# Mutations at a nanobody's interface with Ybl149

The binder, a nanobody, covered a patch of helices and adjoining loops on Ybl149 from Escherichia coli, where hydrophobic side chains lay among basic and acidic ones. All structures and binding changes described here were computed by a predictive model rather than measured.

Target sequence: MNFTAPVILIEAGVAFFQATGKRRLLEVVCRLADHIDRVFGPDEDKLQGYPGHPEIELALMRLYEVTEEPRYLALTNYFVEQRGVQPHYYDQRI

Starting binder: DVQLQESGGGLVQAGGSLRLSCAASGSVDSFLSMGWWRQAPGKEREFVARIFSSGSTRLADSVKGRFTISIDSAENTLALQMNRLKPEDTAVYYCFAKDQRKYWGQGTQVTVSS

The predicted pose of the binder on its target:
């Protein structure tokens, strides 16, 4: 599964929001992340995938840090666990 | 630059209800999230409820089923409906908002008597 374009866009959206305070691009990349969350996961009717590059986990973690939406942390942890790495670097904020 | 002002606090008997409101100097729809934290004397400030711009909400386990958080875009306010109040809910309640930065209100006292 190729995540290169989603990774670049998510990182750009986060960086642009941090620099400008403008939400429009951030909202677009949140919708992209929500699509990824809908498609991938442990449920039997979702794709079970391992990303070829660790950049999706880092991009989603940056999205979580800005939004603090728990679902982006959960998705980050899902991809980390699919890689076989214990998720000791991430914890949920309230 | 962002100002948050809580209202609706007061004294209420156990089992009663209160509705807190928080007015923002800007649009409530402009934030990534808004919420409520509370602090009892001698304790740390603790999470109560949060609503995100996506519409999703989170509540602390201690208030699930009793409290409801909402945004009223017409009144430009964040609200916390508090039902079946307990003495343990006694605290100063703080409005919270986040965009690039985090903002806090001055707090409103809620006191629940036996």
């Amino acid at each position: 599964m190729n995540f290169t374009a989603p990774v670049i866009l998510i990182e750009a959206g986060v960086a642009f929001f941090q620099a400008t305070g403008k939400r429009r691009l951030l909202e677009v990349v949140c919708r992209l992340a929500d699509h990824i969350d809908r498609v991938f996961g442990p449920d039997e009717d979702k794709l079970q995938g391992y990303p070829g590059h660790p950049e999706i986990e880092l991009a989603l973690m940056r999205l979580y840090e800005v939004t603090e939406e728990p679902r982006y942390l959960a998705l980050t942890n899902y991809f980390v666990e699919q890689r076989g790495v214990q998720p000791h670097y991430y914890d949920q904020r309230i | 630059d962002v100002q948050l002002q809580e209202s609706g606090g007061g004294l209420v008997q156990a089992g009663g209800s209160l509705r807190l409101s928080c007015a923002a100097s800007g649009s409530v729809d402009s934030f990534l999230s808004m919420g409520w934290w509370r602090q009892a004397p001698g304790k740390e400030r603790e999470f109560v409820a949060r609503i995100f711009s996506s519409g999703s909400t989170r509540l602390a386990d201690s208030v699930k089923g009793r409290f409801t958080i909402s945004i009223d875009s017409a009144e430009n306010t964040l609200a916390l409906q508090m039902n079946r109040l307990k003495p343990e809910d006694t605290a100063v309640y703080y409005c919270f908002a986040k965009d690039q930065r985090k903002y806090w209100g001055q707090g409103t006292q809620v006191t629940v008597s036996s």

Residues are numbered sequentially along each chain, without an antibody numbering scheme. Mutations always refer to the binder, and each trial was compared with the current lead, initially the starting design.

## Trial 1

F to R at position 52 replaced a CDR2 ring that rested against target E68, E69 and P70. Predicted binding became far looser. No reliable pose emerged, suggesting that a positive charge could not replace the ring's packing, even beside acidic residues.

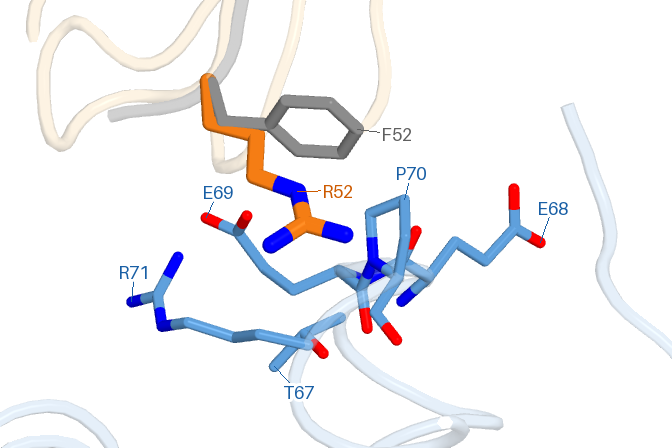
F to R at position 52, overlaid on the earlier pose near target E68, E69 and P70, with the old side chain gray, the new orange and the target blue. In every panel, a dashed line is a polar contact in that particular model; some don't hold up in repeat predictions, and the text doesn't count them.

## Trial 2

K to Y at position 102 altered a CDR3 lysine that formed a salt bridge with target E68 and lay near the like-charged R93. The consequence was greatly weakened predicted binding. The complex could not be modelled with confidence, plausibly because tyrosine could not balance the charge of E68.

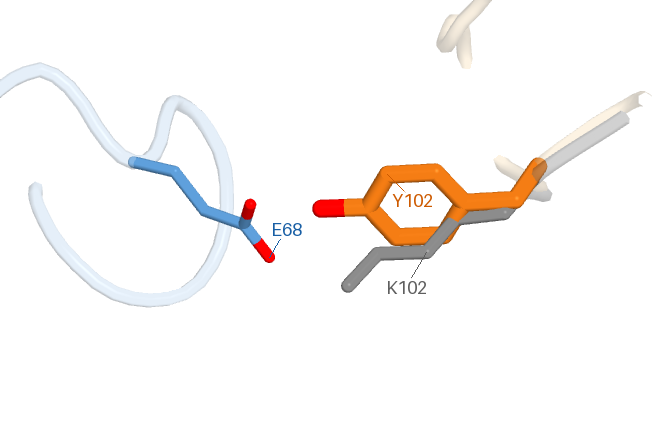
K to Y at position 102, overlaid on the earlier pose beside target E68.

## Trial 3

K replaced R at position 58, a CDR2 residue lying against target P70. This variant roughly matched the current lead in predicted binding and was not adopted. Lysine only grazed P70, so that contact probably contributed little.

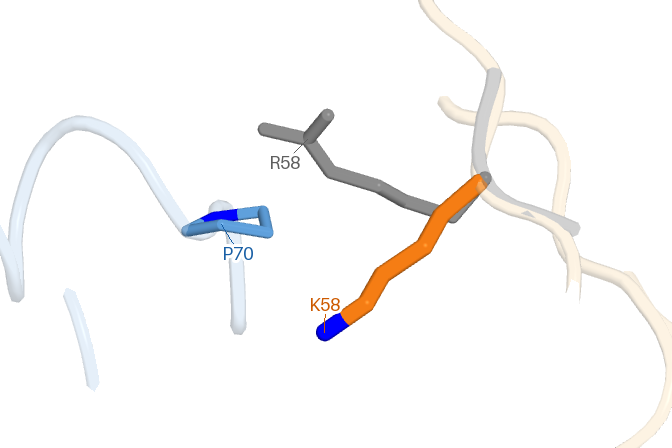
R to K at position 58, beside target P70.

## Trial 4

Q to Y at position 100 changed a CDR3 residue that contacted target F17 and G21 and hydrogen-bonded to the Q18 backbone. Computed target engagement was sharply reduced. No dependable pose was found, and a rigid ring may have been unable to reach the backbone as flexible glutamine had.

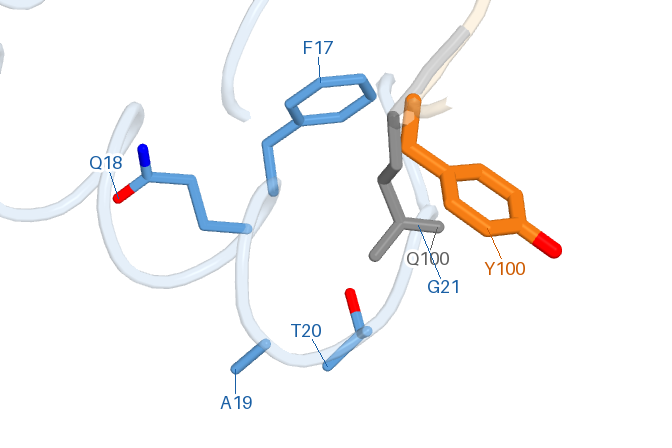
Q to Y at position 100, near target F17, Q18 and G21.

## Trial 5

This trial combined L to I at position 32, F to Y at 52 and S to R at 53. Binder L32 had nestled among target F17, R23, L26 and V66, F52 had covered E68 to P70, and S53 had skimmed R23. The complex was predicted to form far less readily. With no trustworthy pose, no single mutation could be blamed.

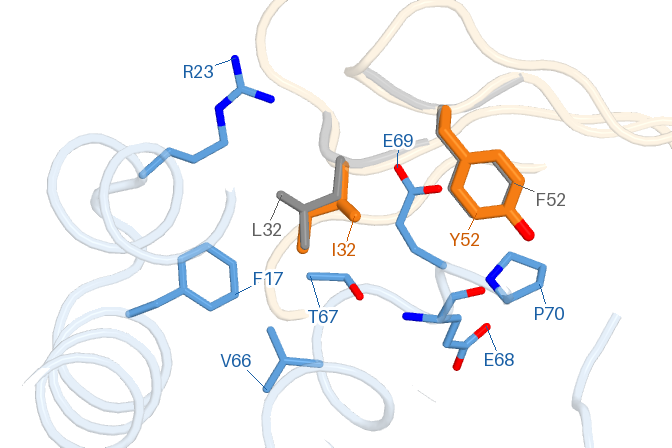
L to I at position 32 and F to Y at 52, overlaid on the earlier pose near target F17, V66 and E68 to P70.

## Trial 6

The mutations were D to H at position 29, K to R at 98 and Q to K at 100. Binder D29 had bonded through its backbone to target R23, K98 had touched E68 and bonded to the V66 backbone, and Q100 had bonded to the Q18 backbone. The prediction was strongly detrimental. The pose was uncertain, and the cause unresolved.

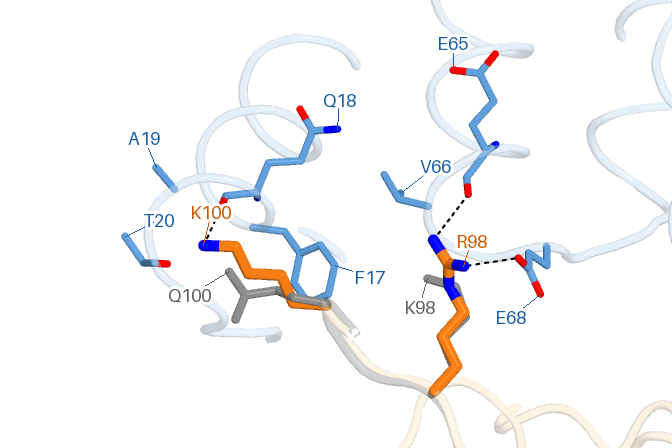
Q to K at position 100 and K to R at 98, near target F17, Q18, V66 and E68.

## Trial 7

L to M at position 32 altered the CDR1 leucine seated among target F17, R23, L26 and V66. Modelled binding became looser. Methionine kept F17 and R23 but exchanged L26 and V66 for T67. Binder Q100 gained a hydrogen bond to the F17 backbone, while F31 lost its bond to R23. Branched leucine probably filled this hydrophobic spot better.

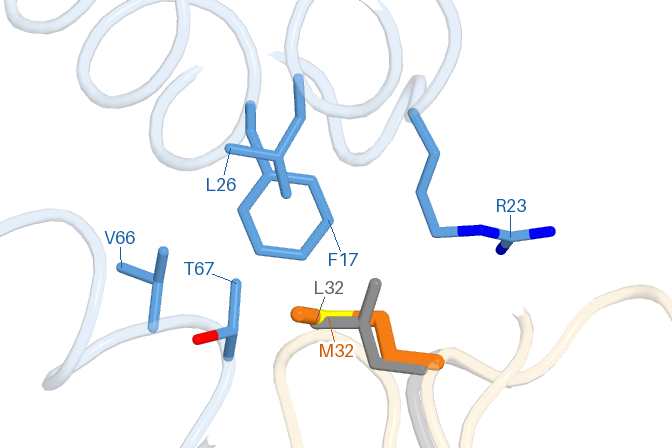
L to M at position 32, among target F17, R23, L26, V66 and T67.

## Trial 8

S to E at position 53 lengthened a CDR2 residue that had only brushed target R23. The result was weakened predicted binding. Glutamate formed a salt bridge with R23 but also approached target E27, whose repulsion may have outweighed the gain.

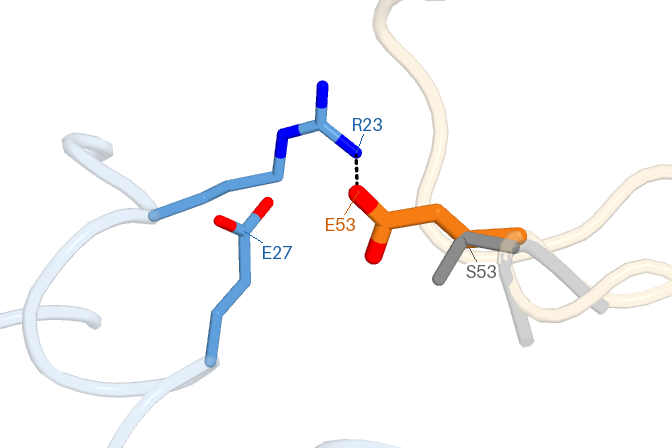
S to E at position 53, near target R23 and E27.

## Trial 9

This variant carried S to P at position 30, R to L at 50 and S to E at 54. Binder S30 had grazed target R23, R50 had paired with E68 and bonded to the I94 backbone, and S54 had bonded to E69. It fell far below the current lead in predicted binding. No credible pose resulted. Removing a positive charge and adding a negative one near these glutamates may both have hurt.

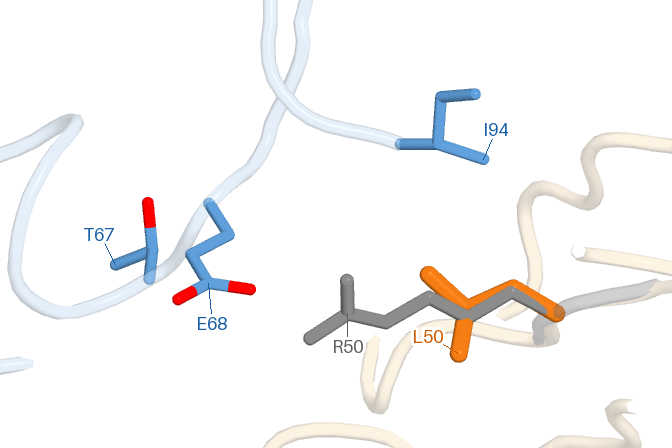
R to L at position 50, overlaid on the earlier pose near target E68 and I94.

## Trial 10

S to E at position 30, Q to R at 100 and K to R at 102 were introduced together. The old residues had, respectively, grazed target R23, contacted F17, Q18 and G21, and paired with E68. Computed engagement improved, and the variant became the current lead.

Binder E30 bonded through its backbone to R23. R100 lay along F17, Q18 and G21 and hydrogen-bonded to the backbones of Q18 and A19, while R102 kept the E68 salt bridge without the nearby like charge of R93. Arginine's ability to donate several hydrogen bonds may have helped, but the gain belonged to the combination.

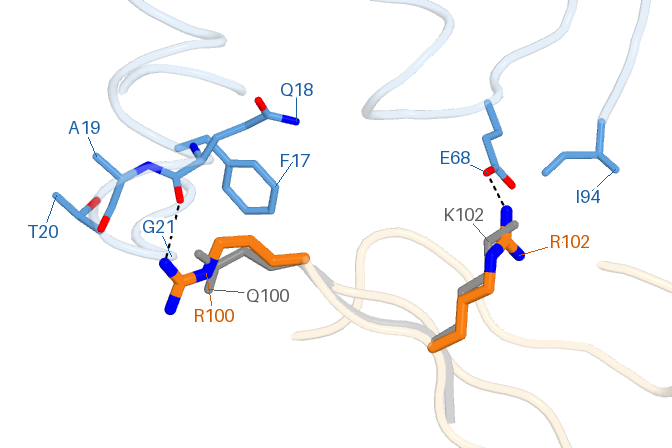
Q to R at position 100 and K to R at 102, near target F17 to G21 and E68.

## Trial 11

K to I at position 98, R to Y at 100 and R to L at 102 replaced CDR3 residues that engaged target V66 and E68, F17 to G21, and E68, respectively. The complex was expected to form much less readily. It had no reliable pose, consistent with a need for basic side chains in this loop.

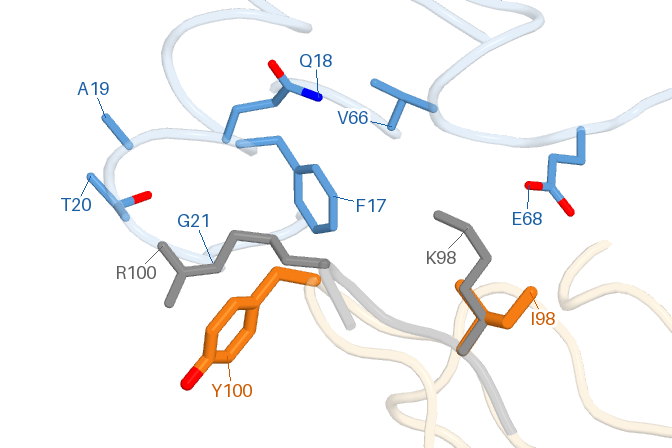
R to Y at position 100 and K to I at 98, overlaid on the earlier pose near target Q18, V66 and E68.

## Trial 12

S to F at position 53 enlarged the serine at the edge of target R23. The model judged this beneficial, and it was carried forward. The ring packed against R23, E27 and C30, probably covering their nonpolar portions without the repulsion that glutamate had met.

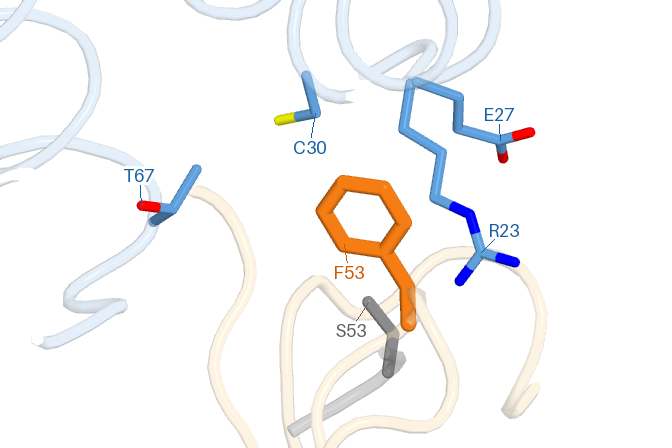
S to F at position 53, near target R23, E27 and C30.

## Trial 13

F to L at position 31 changed a CDR1 residue whose backbone bonded to target R23. Predicted binding tightened, and the mutation joined the current lead. That bond persisted, and neighboring binder E30 now touched target G21 and K22 and bonded to the R23 backbone. The smaller side chain may have let the loop settle closer.

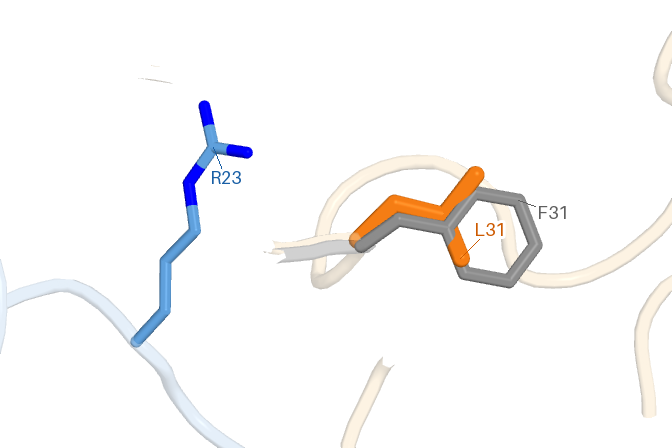
F to L at position 31, beside target R23.

## Trial 14

F to N at position 52 removed the ring covering target E68, E69 and P70. The consequence was severely weakened predicted binding. Asparagine bonded to E69 but lost the packing, and binder framework residues W37 and F47 lost contact with target I94. The ring apparently helped seat the wider interface.

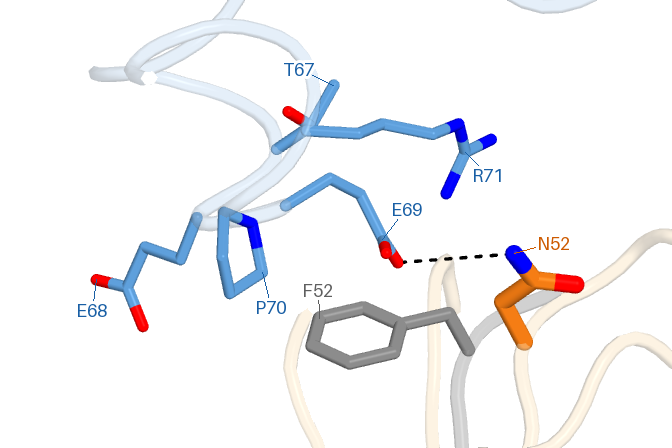
F to N at position 52, near target E68, E69 and P70.

## Trial 15

T replaced D at position 99, a CDR3 residue in marginal contact with target F17. This variant underperformed the current lead in predicted binding. Threonine's contact was equally marginal, but binder E30 lost its hold on target K22 and the R23 backbone, suggesting an indirect effect on loop placement.

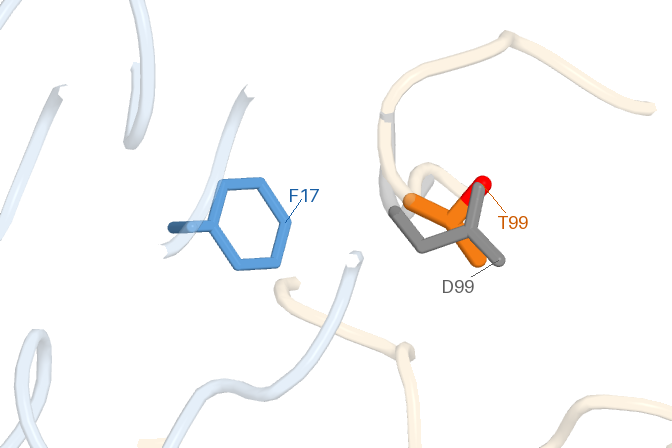
D to T at position 99, beside target F17.

## Trial 16

L to R at position 32, F to Y at 52 and R to K at 100 changed the residues lying against target F17 and V66, E68 to P70, and Q18 to G21, respectively. Modelled engagement dropped steeply. The pose was unreliable. Burying a charge at position 32 was one possible cause, though not tested alone.

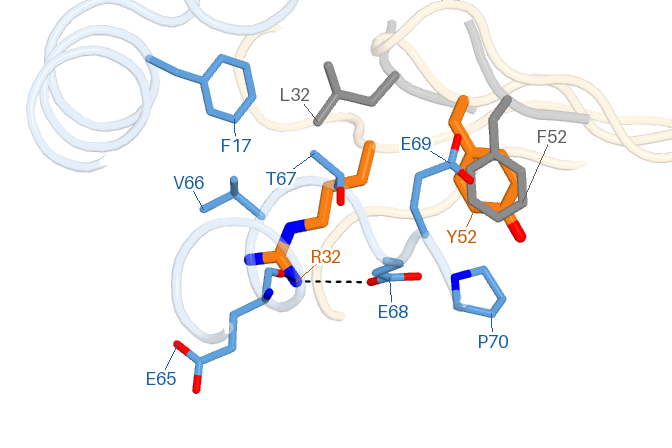
L to R at position 32 and F to Y at 52, near target F17, V66 and E68 to P70.

## Trial 17

E to D at position 30 shortened the residue touching target G21, K22 and the R23 backbone. The complex was predicted to form about as readily, and glutamate was retained. Aspartate kept those contacts and also packed against R23, although binder W37 lost target I94. Either acid seemed to suit this basic stretch.

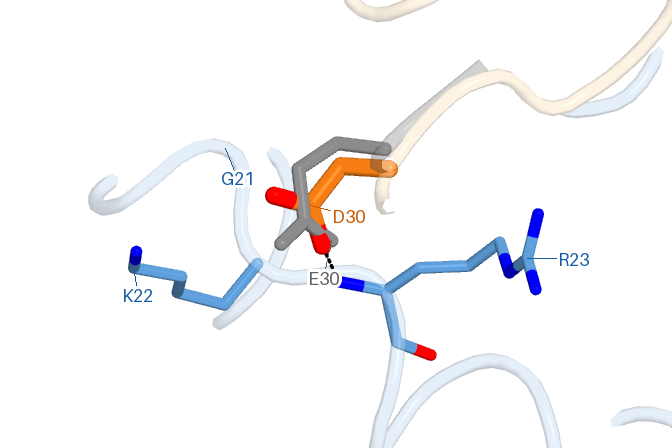
E to D at position 30, near target G21, K22 and R23.

## Trial 18

The mutations were D to W at position 29, F to K at 53 and R to Y at 100. Binder D29 had by now only skimmed target R23, F53 had covered R23, E27 and C30, and R100 had bonded to Q18 and A19. The computed verdict was strongly detrimental. No convincing pose emerged. Tyrosine at 100 had been unfavorable alone, but the other mutations could have contributed.

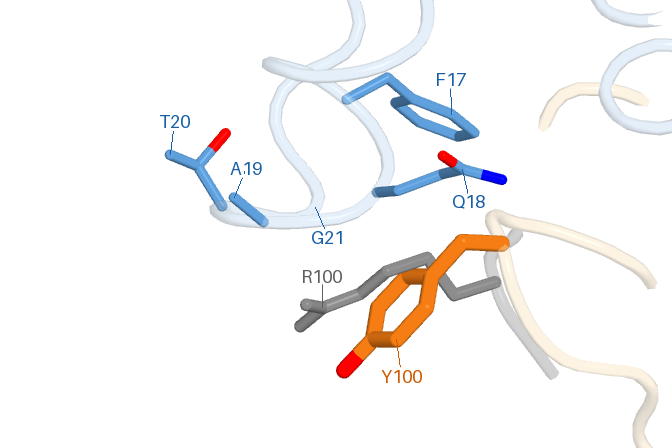
R to Y at position 100, near target F17 to G21.

## Trial 19

E to S at position 30 restored the original residue in place of the glutamate contacting target G21, K22 and R23. Predicted binding loosened. Serine kept only G21, suggesting that a carboxylate helped hold this loop against the target.

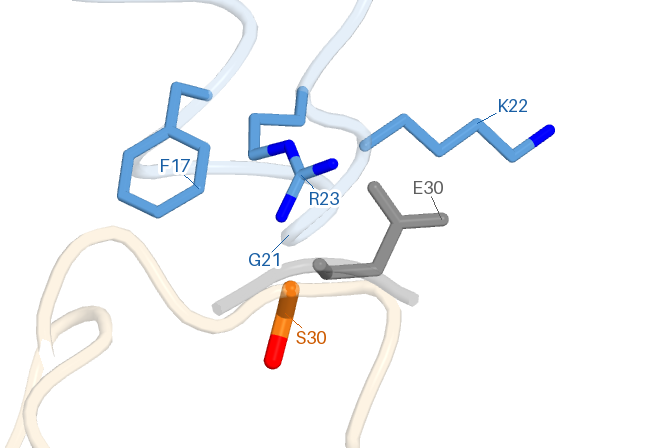
E to S at position 30, near target G21, K22 and R23.

## Final design and the target's preferences

The best design came from trial 13 and carried E30, L31, F53, R100 and R102. Its predicted binding far exceeded that of the starting design, and its interface was modelled with confidence.

Final binder: DVQLQESGGGLVQAGGSLRLSCAASGSVDELLSMGWWRQAPGKEREFVARIFFSGSTRLADSVKGRFTISIDSAENTLALQMNRLKPEDTAVYYCFAKDRRRYWGQGTQVTVSS

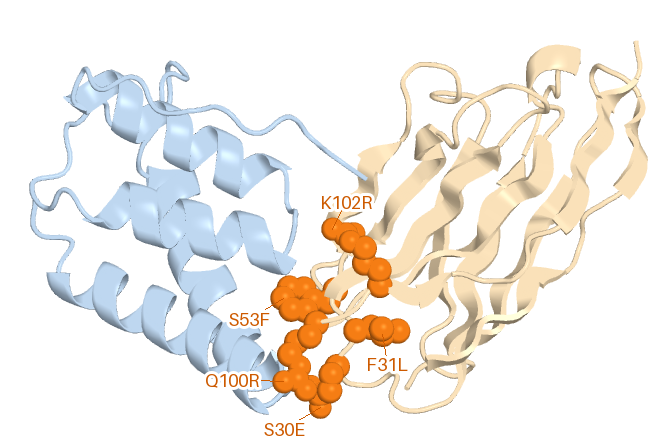
The final complex, with the target pale blue, the binder pale orange and side chains differing from the start as orange spheres.

The predictions favored hydrophobic packing at the center: binder L32 against target F17, L26 and V66, F52 over E68 to P70, and F53 across R23, E27 and C30. Around these, they favored an acid at binder position 30 beside target K22 and R23, leucine over phenylalanine at 31, and aspartate over threonine at 99. Basic residues at binder positions 50, 98 and 102 faced target E68, and R100 bonded to the backbone of Q18 and A19, although positions 50 and 98 were never varied alone. Position 58 tolerated lysine.

The predictions argued against methionine at 32, arginine or asparagine at 52, glutamate at 53 and tyrosine at 100 or 102. A new salt bridge or hydrogen bond did not appear to compensate for nearby repulsion or lost packing.